Engineer: The target is a YqgQ family protein from Amphibacillus.
Target sequence: MNSFREVQQLLLRYGIITYIGDRLAEIELSLLEIEELHQQGVLDRSDYQQAVAFLLTERDKIKEERESKN
Starting binder, a 78-residue minibinder: SIREFIRRRARRILVAIAASVSDKFEEAVKNGEDPEGLLEEAIEKARNILSRKLDERDAEELLEGFVEELDDILARLQ

Predicted starting complex, target first:
């Protein structure tokens, strides 16, 4: 899983739209939704692990970008 | 119920917005900046999203709780 678009497409297969207009909020929402689907047992293990790994990496990147501007 | 399902999804969106805004609050406080503009922006974004998903009464109720949550977060940072 190599892009946020792929995470959005995965969630859309379950009828979940994560657009907010704030990328960090969209990442946080996507993590919540991926975790919910995992708890329901509807995601295969590979999709879950790849989505979470990508989202946590992207979250860290955005937080670092916000901090370095100062 | 369908109403409660929609309210749960709306709350989840608000949790995500709060997490993002909390990160911005931390940066503003760290830099000695006034976070009030960030607070107002977050409230307006939440209001717009809630008005599209919920009737007026439910939207006002959830927005009030969201504002209280943001105020609490900001108070802890200061």
């Amino acid at each position: 899983m190599n892009s946020f678009r792929e995470v959005q497409q995965l969630l859309l297969r379950y009828g979940i739209i994560t657009y907010i207009g704030d990328r960090l909020a969209e990442i946080e929402l996507s993590l919540l939704e991926i975790e919910e689907l995992h708890q329901q047992g509807v995601l295969d293990r590979s999709d879950y692990q790849q989505a979470v790994a990508f989202l946590l990496t992207e979250r860290d990147k955005i937080k670092e970008e916000r901090e370095s501007k100062n | 119920s369908i109403r409660e399902f929609i309210r749960r999804r709306a709350r989840r969106i608000l949790v995500a917005i709060a997490a993002s805004v909390s990160d911005k609050f931390e940066e503003a406080v760290k830099n000695g900046e006034d976070p009030e503009g960030l607070l107002e922006e977050a409230i307006e974004k939440a209001r717009n999203i809630l008005s599209r998903k919920l009737d007026e009464r439910d939207a006002e109720e959830l927005l009030e709780g969201f504002v209280e949550e943001l105020d609490d977060i900001l108070a802890r940072l200061q």
Structures and outcomes alike are computed here, read from a model's own judgement of the interface, and nothing has been measured. The first step is Ala16Ile + Asn31Tyr, both in the binder's helix 1. Ala16 packs against the target's Ala25, Glu28 and Leu29, while Asn31 hydrogen-bonds to the target's Asn70 and rests against it. How should this variant rank against the parent sequence in predicted binding?

Analyst: Far below it, by the prediction, so the parent sequence stays as it is. The model finds no placement of this variant that it trusts, so there are no new contacts to read. Both new side chains are much bulkier than the old ones, and crowding is a plausible cause, but the step can't say which mutation does the harm.

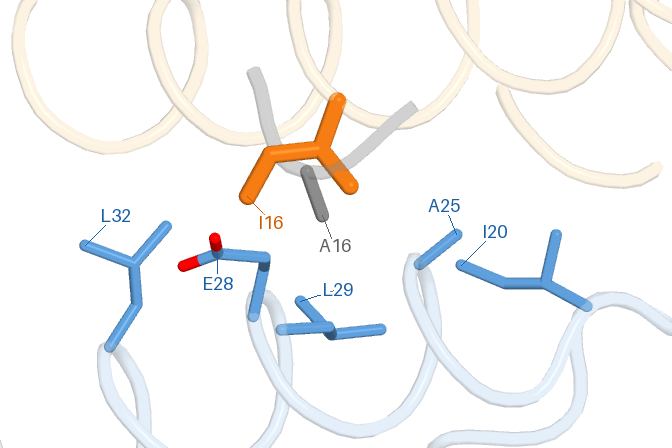
Close-up of Ala16Ile, with the old side chain in gray, the new one in orange and the target's Ile20, Ala25, Glu28, Leu29 and Leu32 in blue. Throughout, dashed lines are the polar contacts of just the one model drawn; the text follows the consensus of the predictions, so the two can differ.

Engineer: Next is a single mutation, Ala19Gly, also in helix 1. Ala19 packs on the target's Glu28. What is the net effect on predicted binding?

Analyst: A large net loss is predicted, and the mutation is dropped. Again the model offers no trustworthy placement. Glycine removes the small side chain that met Glu28, and it also makes a helix more flexible. Either could contribute, though the contacts can't decide between them.

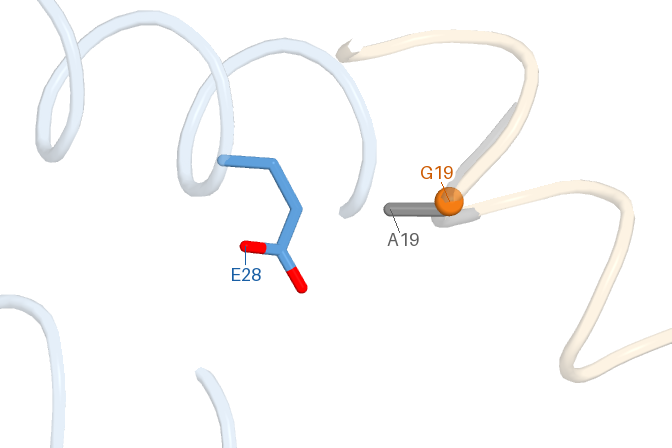
Close-up of Ala19Gly, with the target's Glu28.

Engineer: Now Lys24Arg, one charged residue for another in helix 1. Lys24 forms a salt bridge with the target's Asp22, but it also lies against the target's Arg66, which carries the same charge. Does the mutation tighten or loosen the modelled complex?

Analyst: It loosens it greatly in the model, so Lys24 stays. Arg24 is still close to Arg66 but no longer pairs with Asp22. Nearby, the binder's Ser20 loses its hydrogen bonds to Asp22 and Arg66, including one made by its own backbone. Two new salt bridges, from the binder's Asp23 to the target's Lys63 and from the binder's Lys45 to Asp22, don't make up for this. The likely problem is the disturbance around Ser20, since the charge itself hasn't changed.

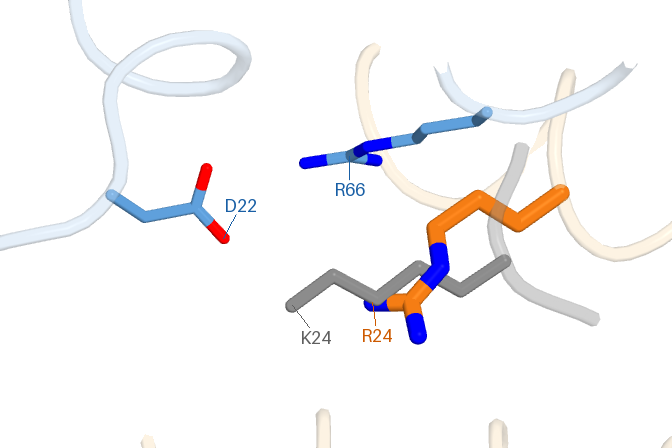
Close-up of Lys24Arg, with the target's Asp22 and Arg66.

Engineer: The next step is Asn31Arg + Lys45Leu. Asn31 has its hydrogen bond and packing with the target's Asn70. Lys45, in helix 2, only grazes the target's Ile20 and Gly21. Where does this variant rank?

Analyst: Above the parent sequence, by a plain margin in the prediction, so both mutations are carried forward. Arg31's side chain now hydrogen-bonds to the target's backbone at Arg66 and Glu67, and Leu45 packs on Ile20. The binder's Glu27 loses a hydrogen bond to Asn70. A longer polar side chain at 31 and a greasy one beside Ile20 both make chemical sense, but the gain belongs to the pair.

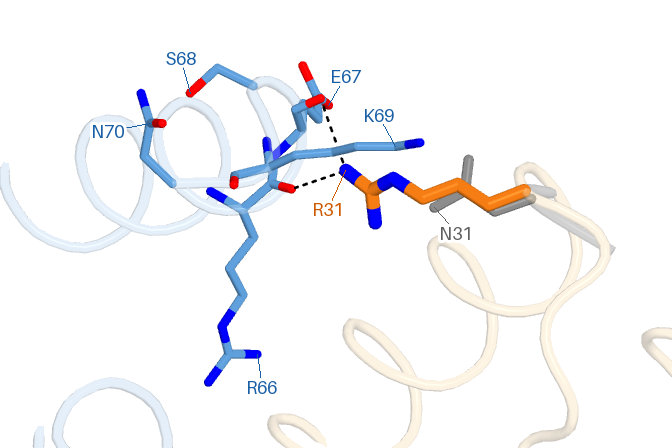
Close-up of Asn31Arg, with the target's Arg66, Glu67, Ser68, Lys69 and Asn70.

Engineer: On that new parent sequence, take Ala19Val + Lys24Phe. Ala19 still packs on Glu28, and Lys24 still pairs with Asp22 and lies against Arg66. What is the net effect?

Analyst: The model expects a large net loss, and neither mutation is kept. Val19 still packs on Glu28, and Phe24 packs on the target's Leu24 and Arg66. But the salt bridge to Asp22 is gone, and so are Ser20's hydrogen bonds to Asp22 and Arg66. Asp23 picks up a salt bridge with Lys63. The added greasy contact probably doesn't repay the lost polar ones, though the two mutations can't be judged separately.

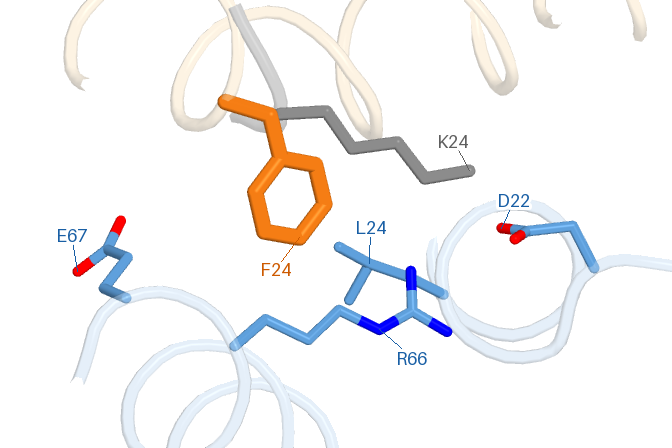
Close-up of Lys24Phe, with the target's Asp22, Leu24, Arg66 and Glu67.

Engineer: Lys24Arg comes up again, now with Arg31 and Leu45 in place. Lys24's contacts are as before: the salt bridge to Asp22 and the crowding with Arg66. Does it tighten or loosen the complex this time?

Analyst: The modelled complex is again much looser, and Lys24 stays. Arg24 keeps only its uneasy closeness to Arg66, Ser20 loses the same hydrogen bonds, and Asp23 again reaches Lys63. The repeat suggests that this spot is sensitive to how Ser20 and its neighbors settle, and that a matching charge isn't enough.

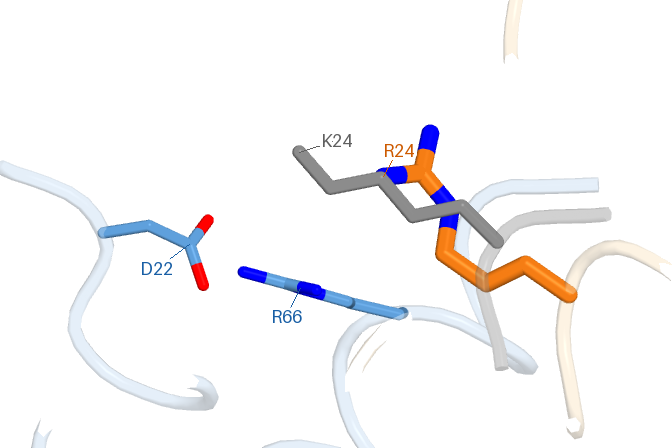
Close-up of Lys24Arg in the newer parent sequence, with the target's Asp22 and Arg66.

Engineer: Next, Val15Lys in helix 1. Val15 packs on the target's Leu32. How does the variant rank?

Analyst: Far below the parent sequence, according to the prediction, so Val15 remains. Lys15 still packs on Leu32, but Ser20 loses both its hydrogen bonds to Arg66, and Asp23 stops packing on Leu24, gaining a salt bridge with Lys63 instead. A charged side chain is a poor match for a greasy leucine, which is the likeliest reason.

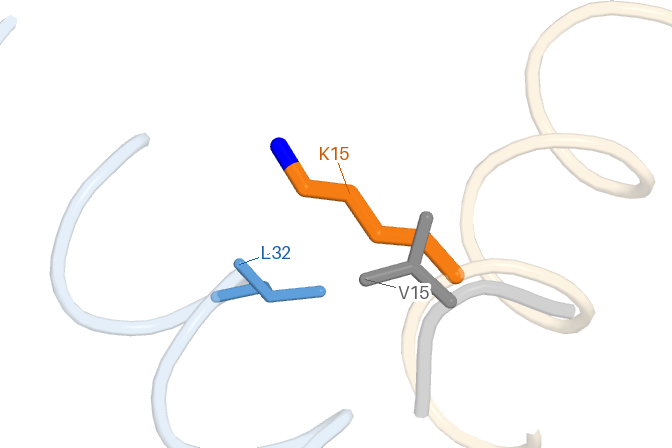
Close-up of Val15Lys, with the target's Leu32.

Engineer: Over to helix 2 for Ile49Asn. Ile49 packs on the target's Ile20. What is the net effect of swapping a greasy residue for a polar one there?

Analyst: A net gain is predicted, a plain one, and Asn49 is carried forward. Its side chain hydrogen-bonds to the target's backbone at Ile20 while still packing on that residue. The binder's Leu45 also comes to pack on Gly21. This is a single mutation, so the gain is its own. The likely reason is that asparagine adds a polar contact without giving up the packing.

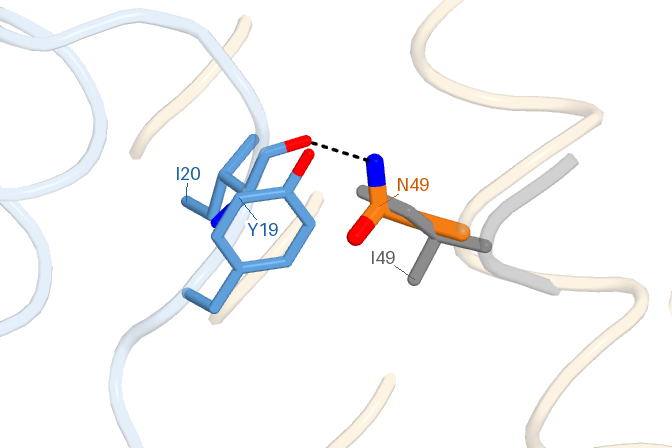
Close-up of Ile49Asn, with the target's Tyr19 and Ile20.

Engineer: Now three at once in helix 1: Asp23Asn + Lys24Gln + Glu27Thr. Asp23 packs on the target's Leu24 and Lys63 and has a salt bridge with Arg66. Lys24 pairs with Asp22 but lies against Arg66. Glu27 packs on the target's Glu67, which has the same charge. Tighter or looser?

Analyst: Neither, in the model: the variant comes out about level, and the parent sequence is kept. Asn23 still packs on Leu24 and Lys63, and Gln24 on Arg66, while Thr27 has no steady contact. Two salt bridges disappear, but so do two clashes of like charge. Those changes may roughly cancel, though the step doesn't show what each one is worth.

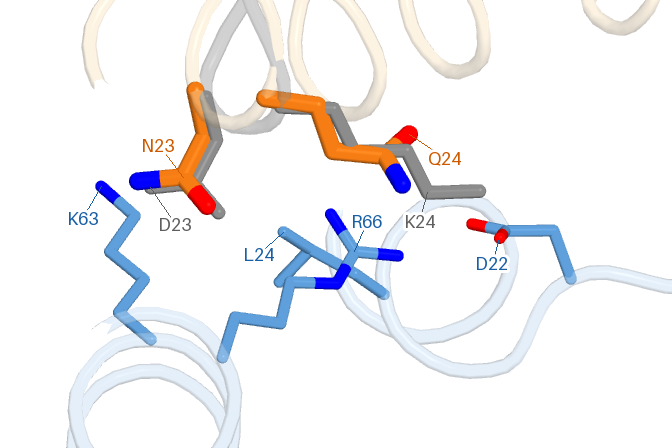
Close-up of Asp23Asn and Lys24Gln, with the target's Asp22, Leu24, Lys63 and Arg66.

Engineer: Back to position 31, with Arg31Trp alone. Arg31's side chain hydrogen-bonds to the target's backbone at Arg66 and Glu67. Where does the tryptophan variant rank?

Analyst: Below the parent sequence, plainly so in the prediction, and Arg31 stays. Trp31 packs on Asn70 but makes neither of those hydrogen bonds. Elsewhere, Ala16 stops packing on Ala25, and Ser20 loses its hydrogen bond to Asp22 and its backbone one to Arg66. A large aromatic ring probably can't replace arginine's polar contacts here.

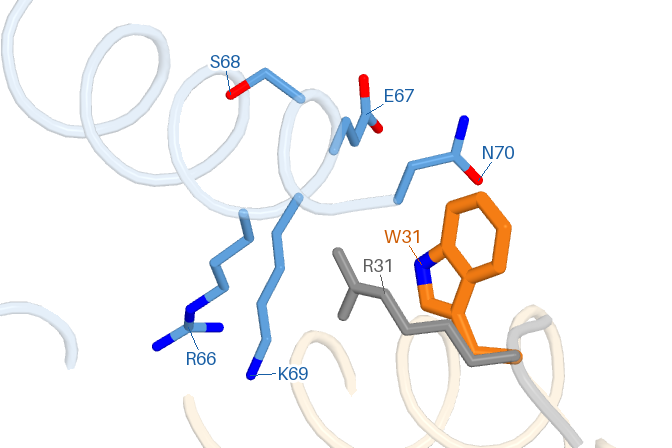
Close-up of Arg31Trp, with the target's Arg66, Glu67, Ser68, Lys69 and Asn70.

Engineer: The next step is Arg31Asn + Asn49Ile, which puts back the starting residue at both positions. Arg31 has its two backbone hydrogen bonds, and Asn49 has its own to Ile20, plus packing. What is the net effect?

Analyst: A large net loss is predicted, so both residues stay as they were. Asn31 just grazes the target's Lys69, and Ile49 packs on Ile20 without the hydrogen bond. Ser20 also loses its hydrogen bonds to Arg66, and Ala16 its packing on Ala25. Losing polar contacts at both ends of the site is a likely cause, with the blame shared between the two.

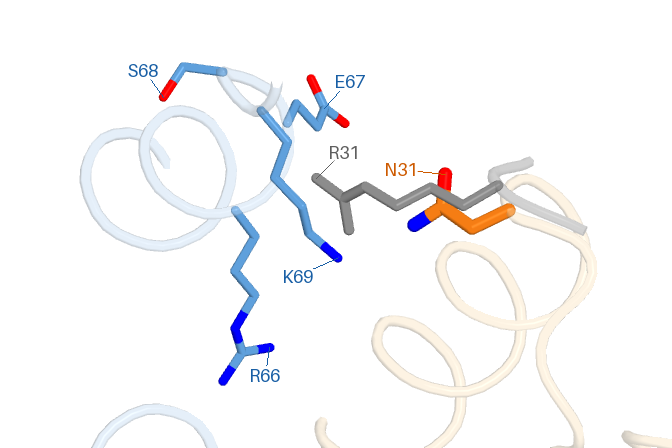
Close-up of Arg31Asn, with the target's Arg66, Glu67, Ser68 and Lys69.

Engineer: Now Arg12Ser + Glu27His + Leu45Lys. Arg12, in helix 1, packs on the target's Leu29 and Glu33 and has salt bridges with Glu33 and Glu36. Glu27 packs on Glu67 despite the matching charge, and Leu45 packs on Ile20 and Gly21. Does this tighten or loosen the complex?

Analyst: It loosens the complex in the model, by a plain margin, and none of the three is kept. Ser12 makes only glancing contact with Leu29, Leu32 and Glu33. His27 packs on Asn70, and Lys45 keeps Leu45's packing while adding a hydrogen bond to Gly21's backbone. The binder's Arg31 loses its hydrogen bond to Glu67's backbone. Serine is probably too short to replace arginine's reach to the acidic pair, but the step doesn't isolate it.

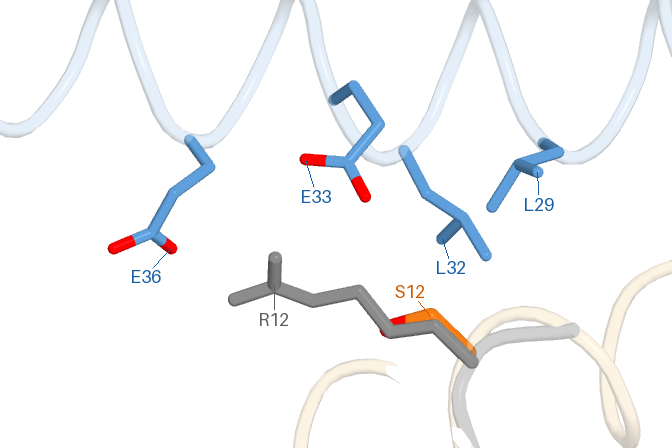
Close-up of Arg12Ser, with the target's Leu29, Leu32, Glu33 and Glu36.

Engineer: Then Ser51Glu + Glu60Arg, in helices 2 and 3. Neither old residue has a steady contact with the target. How does the variant rank?

Analyst: Level with the parent sequence, or close to it, by the prediction, so nothing changes. Neither new residue touches the target steadily either, though Arg12 now also packs on Glu36. With both positions away from the interface, a small effect is what one would expect.

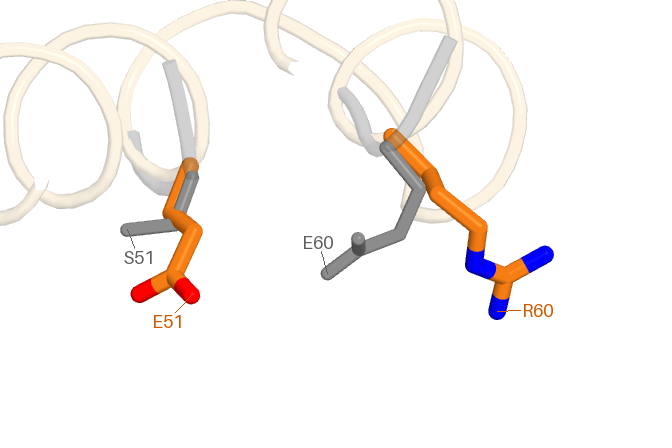
Close-up of Ser51Glu and Glu60Arg, where no target residue is near enough to be drawn.

Engineer: Another triple in helix 1: Arg12Asn + Lys24Arg + Glu27Val. Arg12 has its salt bridges with Glu33 and Glu36, Lys24 pairs with Asp22 beside Arg66, and Glu27 sits against Glu67. What is the net effect?

Analyst: The model predicts a plain net gain, and all three are carried forward. Asn12 hydrogen-bonds to Glu33 and Glu36 and packs on Leu32 and Glu33. Arg24 packs on Arg66, and Val27 only brushes Arg66 and Glu67. The binder's Arg8 gains a salt bridge with Glu36, and its Arg9 packs on the target's Ile16 and Glu33. Removing Glu27's like-charge clash may help. Lys24Arg lost heavily when tried alone, so its value seems to depend on its neighbors, and the contacts don't explain how.

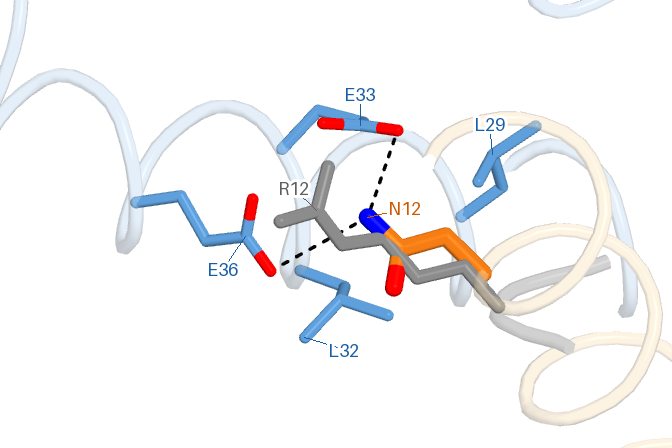
Close-up of Arg12Asn, with the target's Leu29, Leu32, Glu33 and Glu36.

Engineer: On this parent sequence, take Arg9Ala + Ser20Trp + Arg24Trp. Arg9 packs on Ile16 and Glu33 and has salt bridges with Glu33 and Glu36. Ser20 hydrogen-bonds to Asp22 and Arg66 and packs on Leu24 and Ala25. Arg24 packs on Arg66. Tighter or looser?

Analyst: Much looser in the model, and all three are dropped. Ala9 has no steady contact. Trp20 packs on Asp22, Leu24 and Ala25 but makes no hydrogen bonds, and Trp24 packs on Leu24, Arg66 and Glu67. Asp23 swaps its packing on Leu24 for a salt bridge with Lys63. The step gains aromatic surface but loses polar contacts, a trade that probably doesn't suit this charged edge, though no one mutation can be singled out.

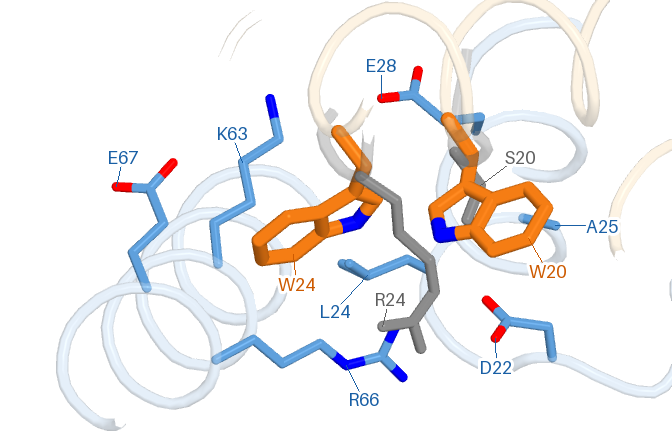
Close-up of Ser20Trp and Arg24Trp, with the target's Asp22, Leu24, Ala25, Glu28, Lys63, Arg66 and Glu67.

Engineer: Next, Ala19Tyr + Asn49Phe. Ala19 packs on Glu28, and Asn49 hydrogen-bonds to Ile20's backbone and packs on that residue. How does the variant rank?

Analyst: Below the parent sequence, by a plain margin in the prediction, so both old residues stay. Tyr19 still packs on Glu28, but Phe49 has no steady contact at all. Arg31 loses its hydrogen bond to Lys69's backbone, and Asn12 its packing on Leu32. A new salt bridge between the binder's Lys30 and Glu67 isn't enough to offset this. Phenylalanine can't make asparagine's side-chain hydrogen bond, which probably accounts for part of the loss.

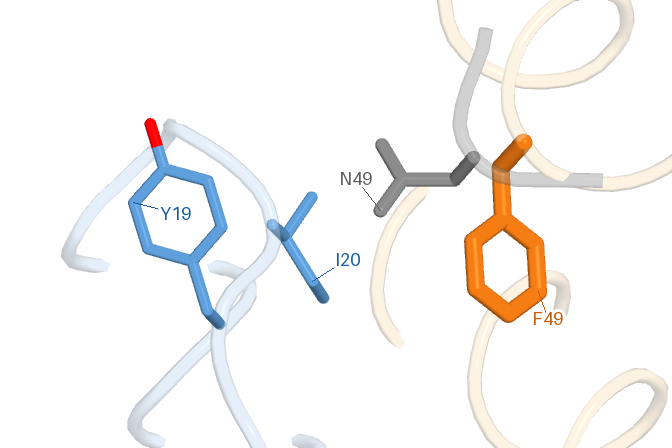
Close-up of Asn49Phe, with the target's Tyr19 and Ile20.

Engineer: Now Phe5Leu, early in helix 1. Phe5 has only light contact with the target's Tyr14, Gly15 and Ile16. What is the net effect?

Analyst: Practically none is predicted, and Phe5 stays. Leu5 has no steady contact. Arg9 gives up its salt bridges with Glu33 and Glu36 for a hydrogen bond to Gly15's backbone, while Lys30 gains a salt bridge with Glu67. Since Phe5 was contributing little, a small effect is unsurprising.

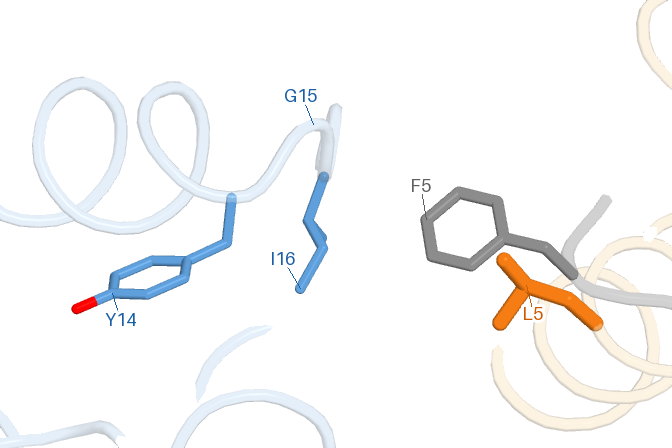
Close-up of Phe5Leu, with the target's Tyr14, Gly15 and Ile16.

Engineer: Then Arg8Lys. Arg8 has a salt bridge with Glu36. Does lysine tighten or loosen the complex?

Analyst: Neither, to any real extent, in the model, and Arg8 is kept. Lys8 forms the same salt bridge, and the only contact lost is Arg31's packing on Asn70. The positive charge seems to be what counts here, and both residues supply it.

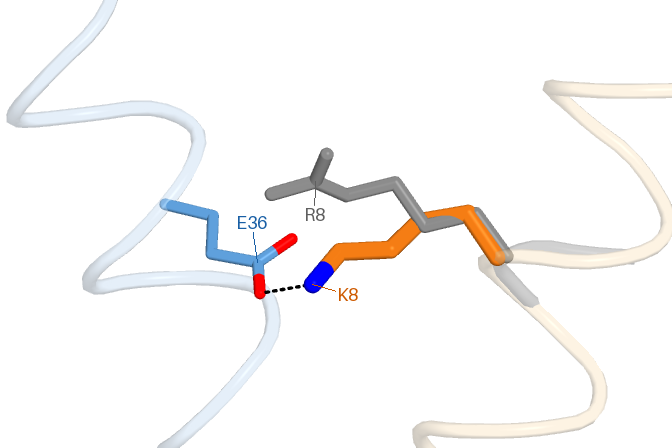
Close-up of Arg8Lys, with the target's Glu36.

Engineer: And Arg9Leu? Arg9 packs on Ile16 and Glu33 and has salt bridges with Glu33 and Glu36. Where does this one rank?

Analyst: About level with the parent sequence, by the prediction, so Arg9 stays. Leu9 packs only on Glu33. Arg8 moves its salt bridge from Glu36 to Glu33, and Phe5 now packs on Ile16, while Asn12 loses its hydrogen bond to Glu36. Nearby residues may be covering for the lost charge.

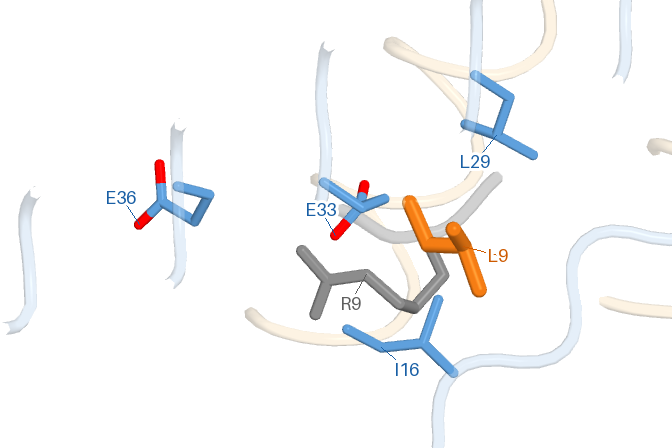
Close-up of Arg9Leu, with the target's Ile16, Leu29, Glu33 and Glu36.

Engineer: Which sequence stands as the overall best?

Analyst: The one from the Arg12Asn + Lys24Arg + Glu27Val step, which also carries Asn31Arg, Lys45Leu and Ile49Asn. It is predicted to bind far better than the starting binder.
Best design: SIREFIRRRARNILVAIAASVSDRFEVAVKRGEDPEGLLEEAIELARNNLSRKLDERDAEELLEGFVEELDDILARLQ

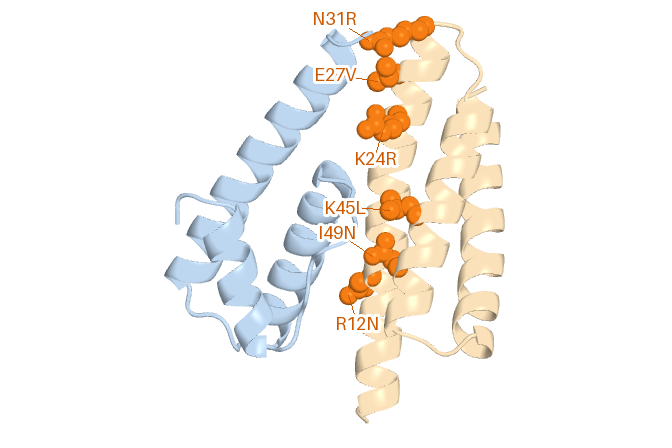
The whole final complex, with the target in pale blue, the binder in pale orange and the side chains that differ from the start as orange spheres.

Engineer: So what does this target want from a binder?

Analyst: The predictions favor a helix 1 that carries most of the interface, with helix 2 closing over the target's Ile20. Along the middle of helix 1, they favor small or greasy side chains. Ile13 and Ile17 pack on Ile20 and were never varied. Val15 faces Leu32, where lysine costs a lot. Ala19 shouldn't become glycine, and larger residues at 16 and 19 appear only in losing combinations.

Around the target's Asp22 and Arg66, polar contacts matter. Ser20's hydrogen bonds vanish in many of the losing variants, so they look worth protecting. Position 24 depends on context: arginine does badly alone but is accepted alongside Asn12 and Val27, and the aromatic residues tried there came only in losing groups.

At position 31, a long side chain that can hydrogen-bond to the target's backbone is favored, and arginine outranks tryptophan directly. At 49, asparagine is the clearest single gain. Leucine at 45 suits Ile20, though it was never tested alone.

Facing the target's acidic Glu33 and Glu36, positive or polar residues at 8, 9 and 12 fit well. Lysine at 8 and leucine at 9 are both tolerated, so there is some slack. At 27, an acidic residue beside Glu67 looks like something to avoid, but that rests on combined mutations.